# Substitutions in an antibody Fv against a NIPSNAP protein

The target is a NIPSNAP domain-containing protein from Burkholderiales.

Target sequence: MLYEMRTYTLKPGQTARWLDLYEAHALPVLLATEGMTLIGYFRTDVGPLNRVIHIWAYPDLAARTRALESLARNPAWTRDFLPQAHPCLESQENLLMSGVRFSPLQ

Starting Fv, with heavy and light chains each numbered sequentially: VH: QVQLQQSGPELVRPGVSVKISCKGSGYTFTDGAIHWVKQSHAESLEWIGVIDPSNGNTNYNQKFKDKATMTVDISSSTAYLELARLTSEDSAIYYCARSRRIQDPPLYWGQGTLVTVSS VL: DIVMTQTPKFLLVSAGDKVTITCKASQSIRFYITWYQQKPGQSPKLLIYYAFVRRTGVPDRFTGSGYGTDFTFTISTVQAEDLAVYFCQQNYSFPFTFGGGTKVEIK

Here is the predicted structure of the unmutated complex.
Amino acid sequence: MLYEMRTYTLKPGQTARWLDLYEAHALPVLLATEGMTLIGYFRTDVGPLNRVIHIWAYPDLAARTRALESLARNPAWTRDFLPQAHPCLESQENLLMSGVRFSPLQ
Amino acid sequence: QVQLQQSGPELVRPGVSVKISCKGSGYTFTDGAIHWVKQSHAESLEWIGVIDPSNGNTNYNQKFKDKATMTVDISSSTAYLELARLTSEDSAIYYCARSRRIQDPPLYWGQGTLVTVSS
Amino acid sequence: DIVMTQTPKFLLVSAGDKVTITCKASQSIRFYITWYQQKPGQSPKLLIYYAFVRRTGVPDRFTGSGYGTDFTFTISTVQAEDLAVYFCQQNYSFPFTFGGGTKVEIK
């Protein structure tokens, strides 16, 4: 399994709007996308504020590539979600990770 | 080419039990969940429950809890539905269907097994 | 249990007509609704899940919409091969209840 942690820093005051847009327009598309599994979706309560942290699993890197290409061709993603979502976003960081042998997620 | 192959039609008398099989192929059987669905009429679908083959965990529709028992045999990649103490109200087509996750709707359906309870 | 009230029960339409089917949930199911097509003698086939996401290979004349309790399934220009019974199903909470079905016939 390949894991990806995405950390998005949102503009101040945009977290509620981001979560509403994501639930209405992004999450259904992502849950239906082959090769993607949501592990968890979190927001910061203490520490650096205005962040969401979400972790996804893929069978391998090839599956991740196919999933992202599928999203890039999907108008529900490219037309209906991204244009509304991008203005909320200050920055994003992505980490690709492997589970270690004692992790419950490998 | 995920496939679910169900056992053939059953003609049974009231009061007996029947066990329907559903053999999965074209995927790793422990990757996903198996749902069972009853169709009494062309416009009547009822969800019986779901079983996770990886751990044997089940969730039953309460309506069917005393009627239906779901099991799996991982070594043969086969799910089973046992229906107990059959009555004419149990006459229906029974489907098995596979989802990727226990919370997902089933994407792949078996061909159905007709159960007829004759008086 | 979440009750899915599906309307209408029956539609008789001409090829090229727009078909609209609705499902109303007895409580919010957010976007966790699925639409199936069952042609005569066949198993149900998933067309749309998560309210609006079309399964790969499903023609774009089939669409879904809604959030919360009120959901709509549409065939924009119905074809002769669309003769079937259509069902909604919620997958928000167990048990995953179905709507009562809509039989679509083509003149």

Nothing here is measured in a lab: the structures are predicted, and each effect is judged by how a model scores the interface.

## Mutant 1

Q: What do heavy p.Arg101Asn and light p.Tyr50Asp do together? Heavy Arg101, in CDR-H3, hydrogen-bonds to the backbone of target Leu31. Light Tyr50, in CDR-L2, lies against target Pro28, Leu31 and Ala32.

A: The mutant scores far below the starting Fv, which remains the working design. The model cannot place it with confidence. Asparagine may be too short to reach the backbone, and aspartate brings a charge to a nonpolar patch, so either could be responsible.

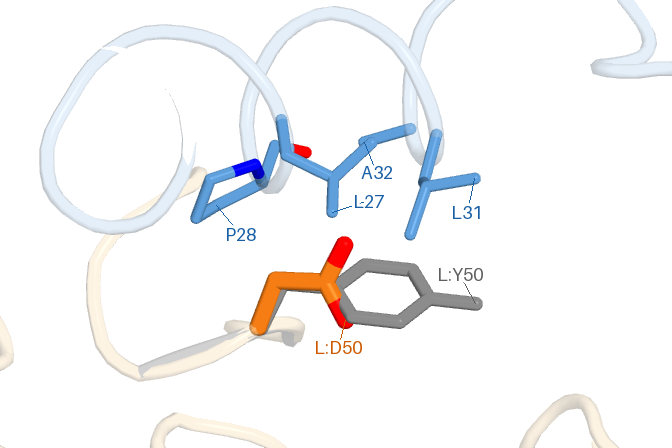
Light p.Tyr50Asp is overlaid on the earlier pose, with the old side chain gray, the new one orange, and target Leu27, Pro28, Leu31 and Ala32 blue. Each close-up shows one of several predicted models, with close polar atoms joined by dashes; only those that persist from model to model count as bonds in the text.

## Mutant 2

Q: How does heavy p.Gly32Ser fare? This CDR-H1 glycine has no consistent contact with the target.

A: It is predicted to be tolerated, scoring about level, and is not carried forward. Serine also stays off the target. Elsewhere, heavy Arg100 trades its hydrogen bond to the backbone of target Leu31 for one to target Thr37, and light Phe31 loses contact with target Glu23.

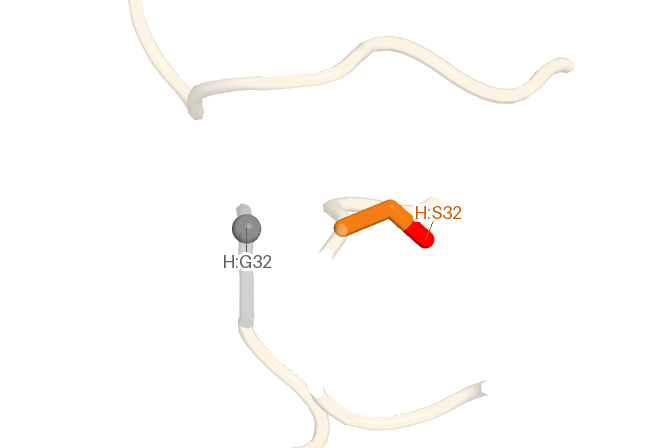
Heavy p.Gly32Ser is shown with no target residue near enough to draw.

## Mutant 3

Q: What if two CDR-L1 residues swap identities, through light p.Arg30Tyr and p.Tyr32Arg? Light Arg30 forms a salt bridge with target Glu23, while light Tyr32 just grazes target Leu31.

A: The swap is computed to be strongly unfavorable and is dropped. No reliable binding mode emerges. The loop keeps its net charge, so placement probably matters: the arginine leaves an acidic partner for a position beside a leucine.

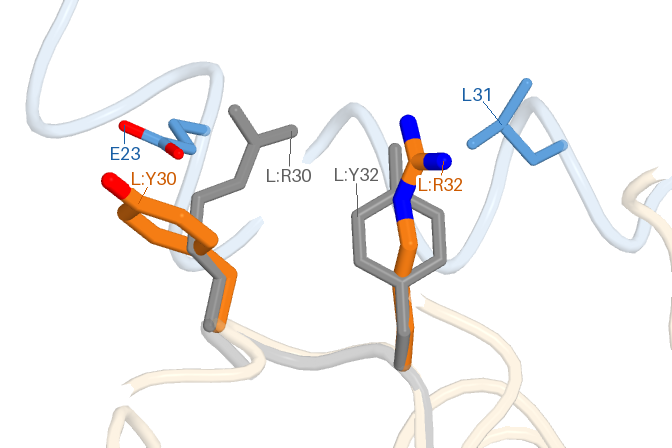
Light p.Arg30Tyr and p.Tyr32Arg are overlaid on the earlier pose, beside target Glu23 and Leu31.

## Mutant 4

Q: What follows from heavy p.Arg101Tyr with light p.Tyr50Val? The heavy arginine bonds to the backbone of target Leu31, and the light tyrosine covers target Pro28, Leu31 and Ala32.

A: By the score, this pair is far inferior, and the working design stands. The complex is too uncertain to read contacts from. Valine is nonpolar but may cover too little of the helix, while a tyrosine at heavy position 101 may be a poor stand-in for arginine's flexible hydrogen-bond donor.

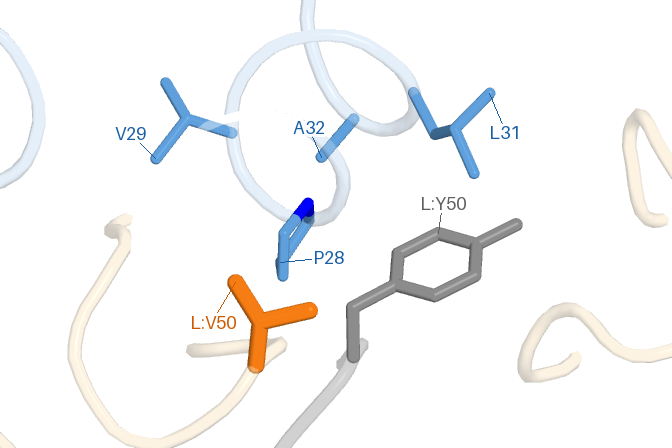
Light p.Tyr50Val is shown with target Pro28, Val29, Leu31 and Ala32.

## Mutant 5

Q: What is the effect of light p.Phe52Trp and p.Val53Ile, both in CDR-L2? Light Phe52 rests on target His25, Pro28 and Val29, and light Val53 on target Pro28, Val29 and Ala32.

A: The mutant scores above the working design and replaces it. Light Trp52 keeps target Pro28 and Val29, leaves His25 and reaches Ala76. Light Ile53 retains the valine's partners, while light Tyr49 loses a hydrogen bond to the backbone of target Ala32. Larger nonpolar side chains plausibly cover this helical surface more fully, though neither substitution can be credited alone.

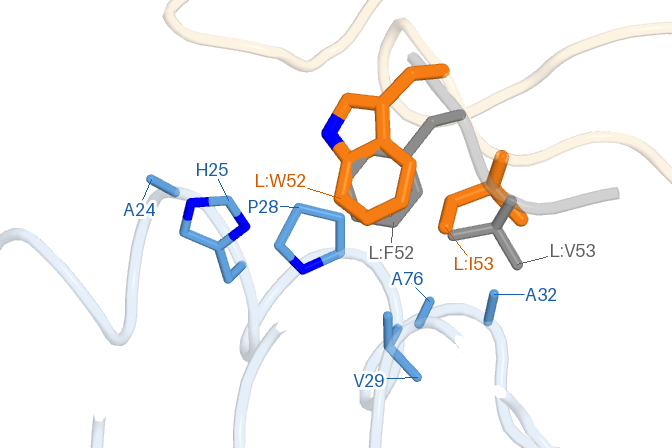
Light p.Phe52Trp and p.Val53Ile appear with target Ala24, His25, Pro28, Val29, Ala32 and Ala76.

## Mutant 6

Q: What does light p.Tyr49Glu do? This framework tyrosine, just before CDR-L2, sits against target Ala32.

A: The substitution is predicted to be advantageous and joins the working design. Light Glu49 still touches target Ala32. Heavy Arg98 gains a salt bridge with target Glu34, and heavy Arg100 settles against target Ala32 while losing a hydrogen bond to the backbone of target Met36. Light Tyr50 no longer touches target Ala32. The glutamate may act indirectly, its negative charge helping to arrange the CDR-H3 arginines.

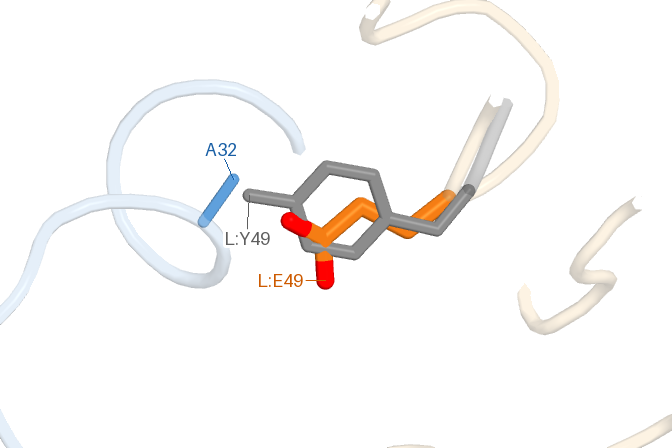
Light p.Tyr49Glu is shown beside target Ala32.

## Mutant 7

Q: How do heavy p.Arg101Gln and light p.Phe31Tyr fare? Heavy Arg101 now bonds to the backbone of target Leu31 and Met36 and leans on Thr37. Light Phe31, in CDR-L1, contacts target Glu23, Leu27, Pro28 and Leu31.

A: Together they are predicted to be severely damaging, and neither is kept. The model finds no convincing placement. Glutamine removes charge and reach, and tyrosine adds a hydroxyl to a largely nonpolar contact, but this mutant cannot separate those possible causes.

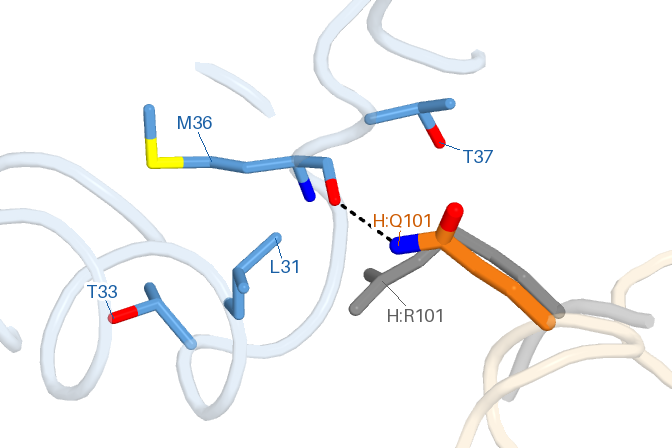
Heavy p.Arg101Gln is shown with target Leu31, Thr33, Met36 and Thr37.

## Mutant 8

Q: What happens when heavy p.Gly32Ser is combined with light p.Tyr32Met? The heavy glycine has no lasting target contact, while the light tyrosine now rests on target Leu31.

A: The result is computed to be about neutral, so the working design is unchanged. The serine finds no partner, and the methionine only brushes target Leu31. This suggests that the ring at light position 32 contributes little.

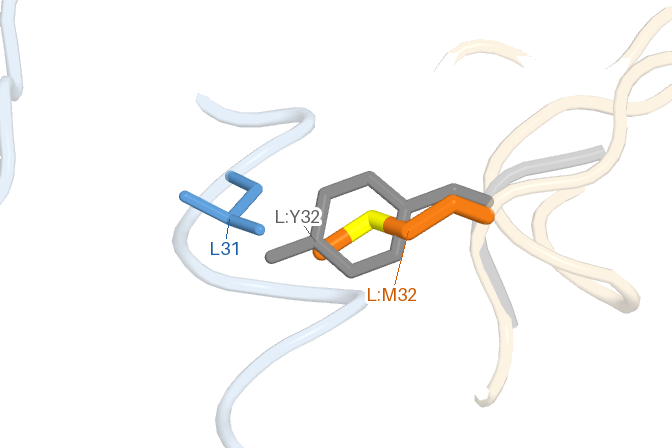
Light p.Tyr32Met appears next to target Leu31.

## Mutant 9

Q: What comes of heavy p.Ile34Met, in CDR-H1, with heavy p.Pro106Met, in CDR-H3? Neither original residue touches the target consistently.

A: This mutant is superior by the score, and both substitutions are carried forward. Neither methionine makes a steady target contact. However, heavy Arg100 gains a hydrogen bond to the backbone of target Ala32, and light Tyr50 regains its contact with that alanine. A shift in loop shape is possible, but the contacts do not reveal the cause or which substitution matters.

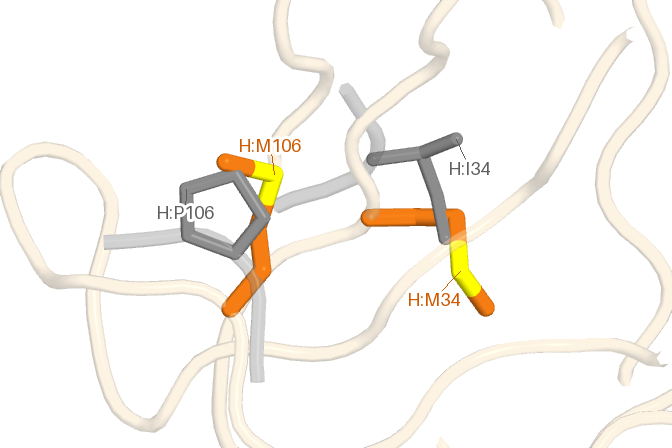
Heavy p.Ile34Met and p.Pro106Met are shown with no target residue close enough to draw.

## Mutant 10

Q: What is the effect of light p.Phe31Leu? The phenylalanine ring lies across target Glu23, Leu27, Pro28 and Leu31.

A: Leucine scores far below phenylalanine and is rejected. No dependable pose remains. Nonpolar character alone seems insufficient here, perhaps because a broad, flat ring spans successive helical turns in a way that a branched side chain cannot.

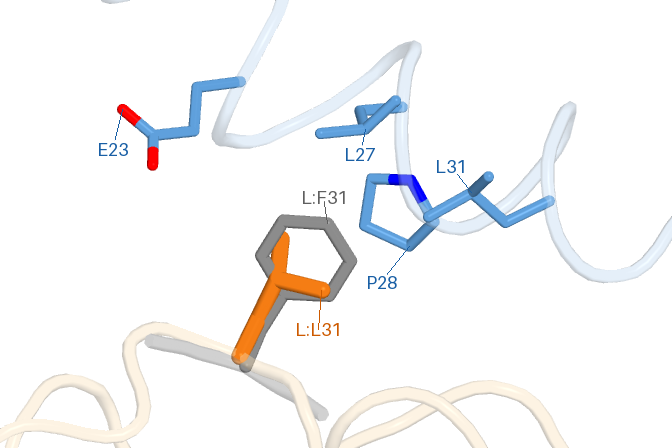
Light p.Phe31Leu is shown with target Glu23, Leu27, Pro28 and Leu31.

## Mutant 11

Q: What do heavy p.Asp31Val and p.Arg100Tyr do? Heavy Asp31, in CDR-H1, touches target Pro59. Heavy Arg100, in CDR-H3, hydrogen-bonds to the backbone of target Leu31 and Ala32 and lies against Ala32 and Glu34.

A: The pair is computed to be highly unfavorable and is set aside. Its position on the target is uncertain. Losing the arginine is the likelier cause, since its hydrogen-bond donors and positive charge suit the exposed carbonyls at the end of a helix.

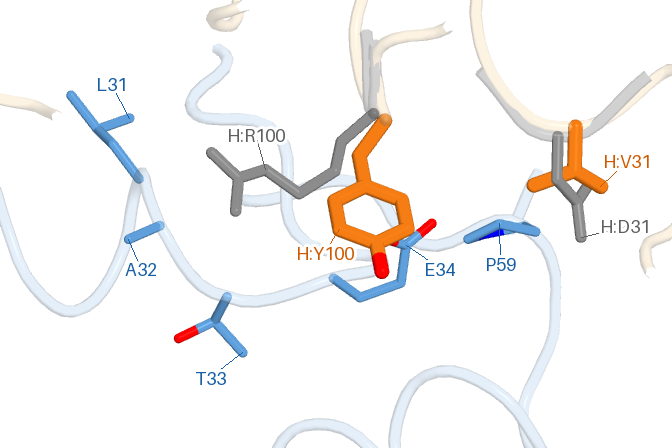
Heavy p.Asp31Val and p.Arg100Tyr are overlaid on the earlier pose, with target Leu31, Ala32, Thr33, Glu34 and Pro59.

## Mutant 12

Q: How does the design respond to light p.Tyr50Phe and p.Ile53Arg? Light Tyr50 meets target Pro28, Leu31 and Ala32, and light Ile53 meets target Pro28, Val29 and Ala32.

A: It becomes far inferior by the score, so both are discarded. The model settles on no trustworthy arrangement. A long, charged arginine probably fits this nonpolar surface poorly, although the missing tyrosine hydroxyl could also matter.

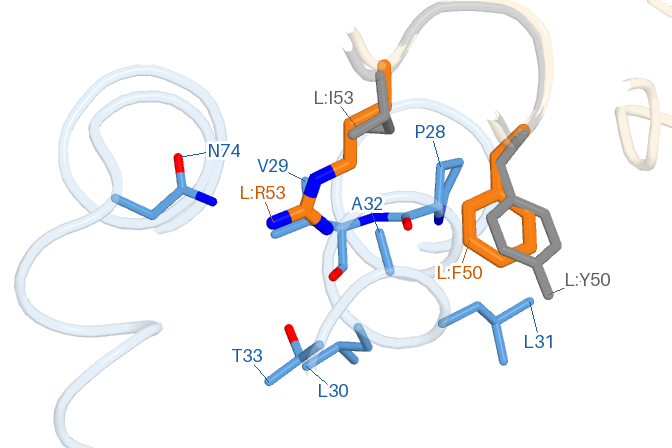
Light p.Tyr50Phe and p.Ile53Arg are overlaid on the earlier pose, among target residues including Pro28, Val29, Leu31 and Ala32.

## Mutant 13

Q: What does light p.Phe31Tyr do on its own? It adds a hydroxyl to the ring that contacts target Glu23, Leu27, Pro28 and Leu31.

A: The substitution is predicted to be very damaging and is not kept. There is no credible pose to inspect, but the hydroxyl may crowd the helix or be buried without a partner. This change could by itself account for mutant 7. Taken with the leucine result, it suggests that the site selects for both shape and low polarity.

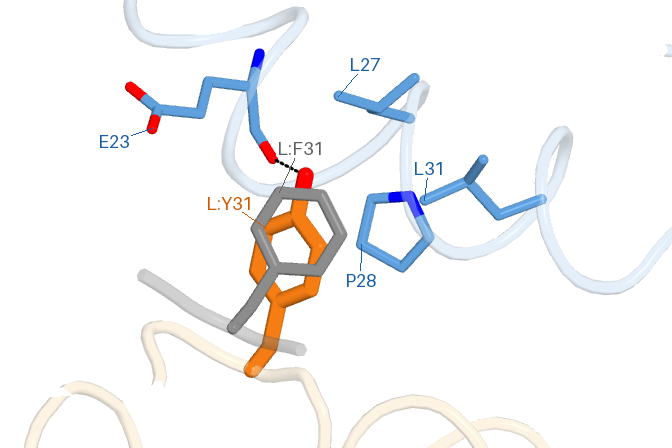
Light p.Phe31Tyr appears with target Glu23, Leu27, Pro28 and Leu31.

## Mutant 14

Q: What follows from heavy p.Arg101Gln with light p.Tyr32Val? Heavy Arg101 bonds to the backbone of target Leu31 and Met36 and presses against Leu31 and Thr37. Light Tyr32 also touches target Leu31.

A: The mutant scores far below the working design, which stays as it is. Heavy Gln101 hydrogen-bonds to target Thr37 but lacks the arginine's backbone bonds, and light Val32 has no steady contact. Because methionine is tolerated at light position 32, the lost arginine is the stronger suspect, though valine may carry its own cost.

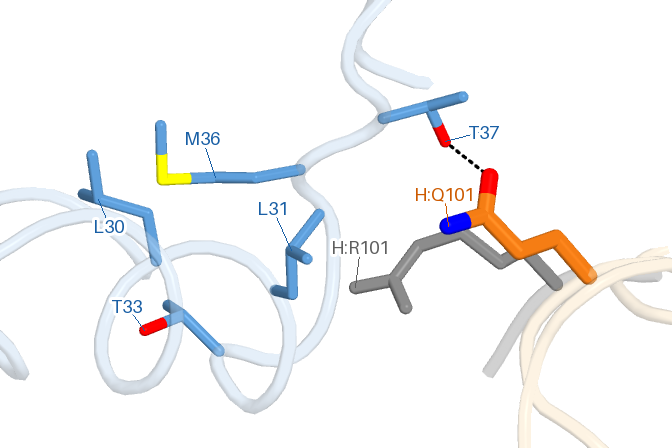
Heavy p.Arg101Gln is shown with target Leu30, Leu31, Thr33, Met36 and Thr37.

## Mutant 15

Q: How does heavy p.Asp31Thr fare? The aspartate sits against Pro59, in a loop of the target.

A: The two are about equal by the score, and aspartate stays. Threonine makes no consistent target contact, so the touch on target Pro59 appears dispensable. That supports, without proving, the idea that mutant 11 suffers mainly from losing heavy Arg100.

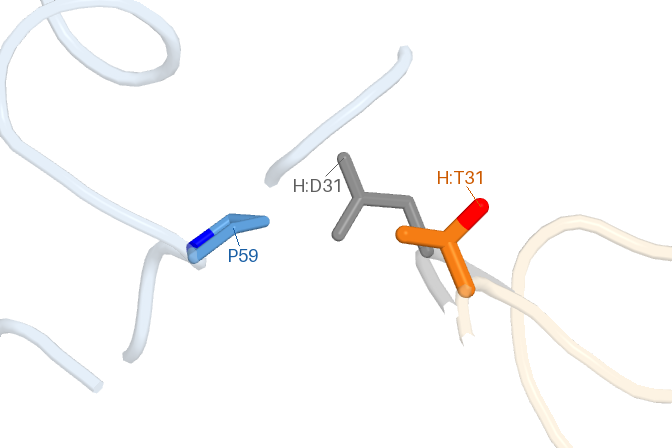
Heavy p.Asp31Thr is shown near target Pro59.

## Mutant 16

Q: What is the effect of light p.Tyr50Leu? The tyrosine covers target Pro28, Leu31 and Ala32.

A: Leucine is computed to be strongly unfavorable and is dropped. The model cannot dock this mutant with confidence. Unlike the earlier substitutions at this position, this one comes alone, so it points to the tyrosine itself. Its broad ring probably covers the helix better than an aliphatic side chain can.

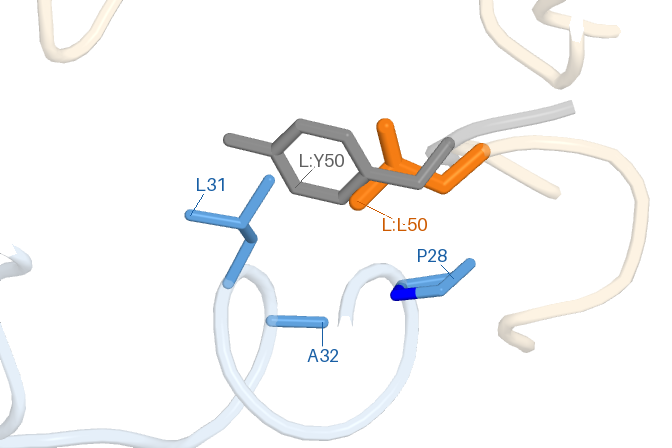
Light p.Tyr50Leu appears with target Pro28, Leu31 and Ala32.

## Mutant 17

Q: What does light p.Ile53Ala do? The isoleucine nestles against target Pro28, Val29 and Ala32.

A: Alanine is far inferior by the score, and isoleucine is retained. No reliable complex is predicted. A methyl group is probably too small to fill the space that valine or isoleucine occupies against these compact target side chains.

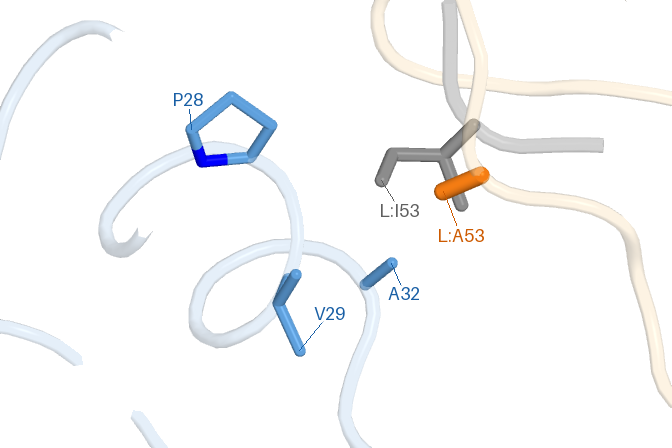
Light p.Ile53Ala is shown with target Pro28, Val29 and Ala32.

## The resulting design

The best design overall is mutant 9, which scores far above the starting Fv, with a moderately confident predicted interface. It carries heavy p.Ile34Met and p.Pro106Met, and light p.Tyr49Glu, p.Phe52Trp and p.Val53Ile.

Final sequence: VH: QVQLQQSGPELVRPGVSVKISCKGSGYTFTDGAMHWVKQSHAESLEWIGVIDPSNGNTNYNQKFKDKATMTVDISSSTAYLELARLTSEDSAIYYCARSRRIQDPMLYWGQGTLVTVSS VL: DIVMTQTPKFLLVSAGDKVTITCKASQSIRFYITWYQQKPGQSPKLLIEYAWIRRTGVPDRFTGSGYGTDFTFTISTVQAEDLAVYFCQQNYSFPFTFGGGTKVEIK

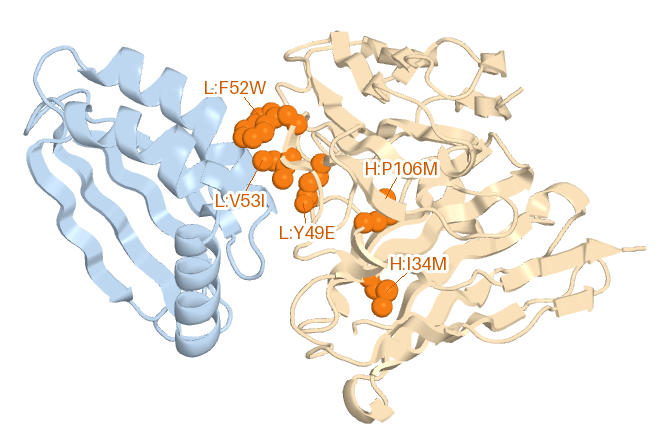
The whole final complex is shown with the target pale blue, the binder pale orange and the side chains that differ from the start as orange spheres.

## What this target wants from a binder

The predictions favor close, largely nonpolar cover of the helical face formed by target Leu27, Pro28, Val29, Leu31 and Ala32. That means phenylalanine at light position 31, tyrosine at light 50, a large aromatic at light 52 and a branched nonpolar residue at light 53, where the tryptophan and isoleucine pair scores best. At one edge, light Arg30 and Tyr67 give target Glu23 a salt bridge and a hydrogen bond, though neither is tested alone.

Where the helix ends, the predictions favor long, positively charged donors. Heavy Arg100 and Arg101 bond to the target backbone, and every mutant replacing either scores far lower, although each also carries a second substitution. Heavy Arg98 pairs with target Glu34 once light Glu49 is present. The paired heavy methionines at 34 and 106 suggest that residues outside the contact surface can help too.

Heavy positions 31 and 32 and light position 32 accept some change with no predicted gain. The predictions argue against adding a hydroxyl to light Phe31, replacing it or light Tyr50 with leucine, or shrinking light Ile53 to alanine. Less directly, they also disfavor removing the interface arginines or putting a charge at light position 50 or 53.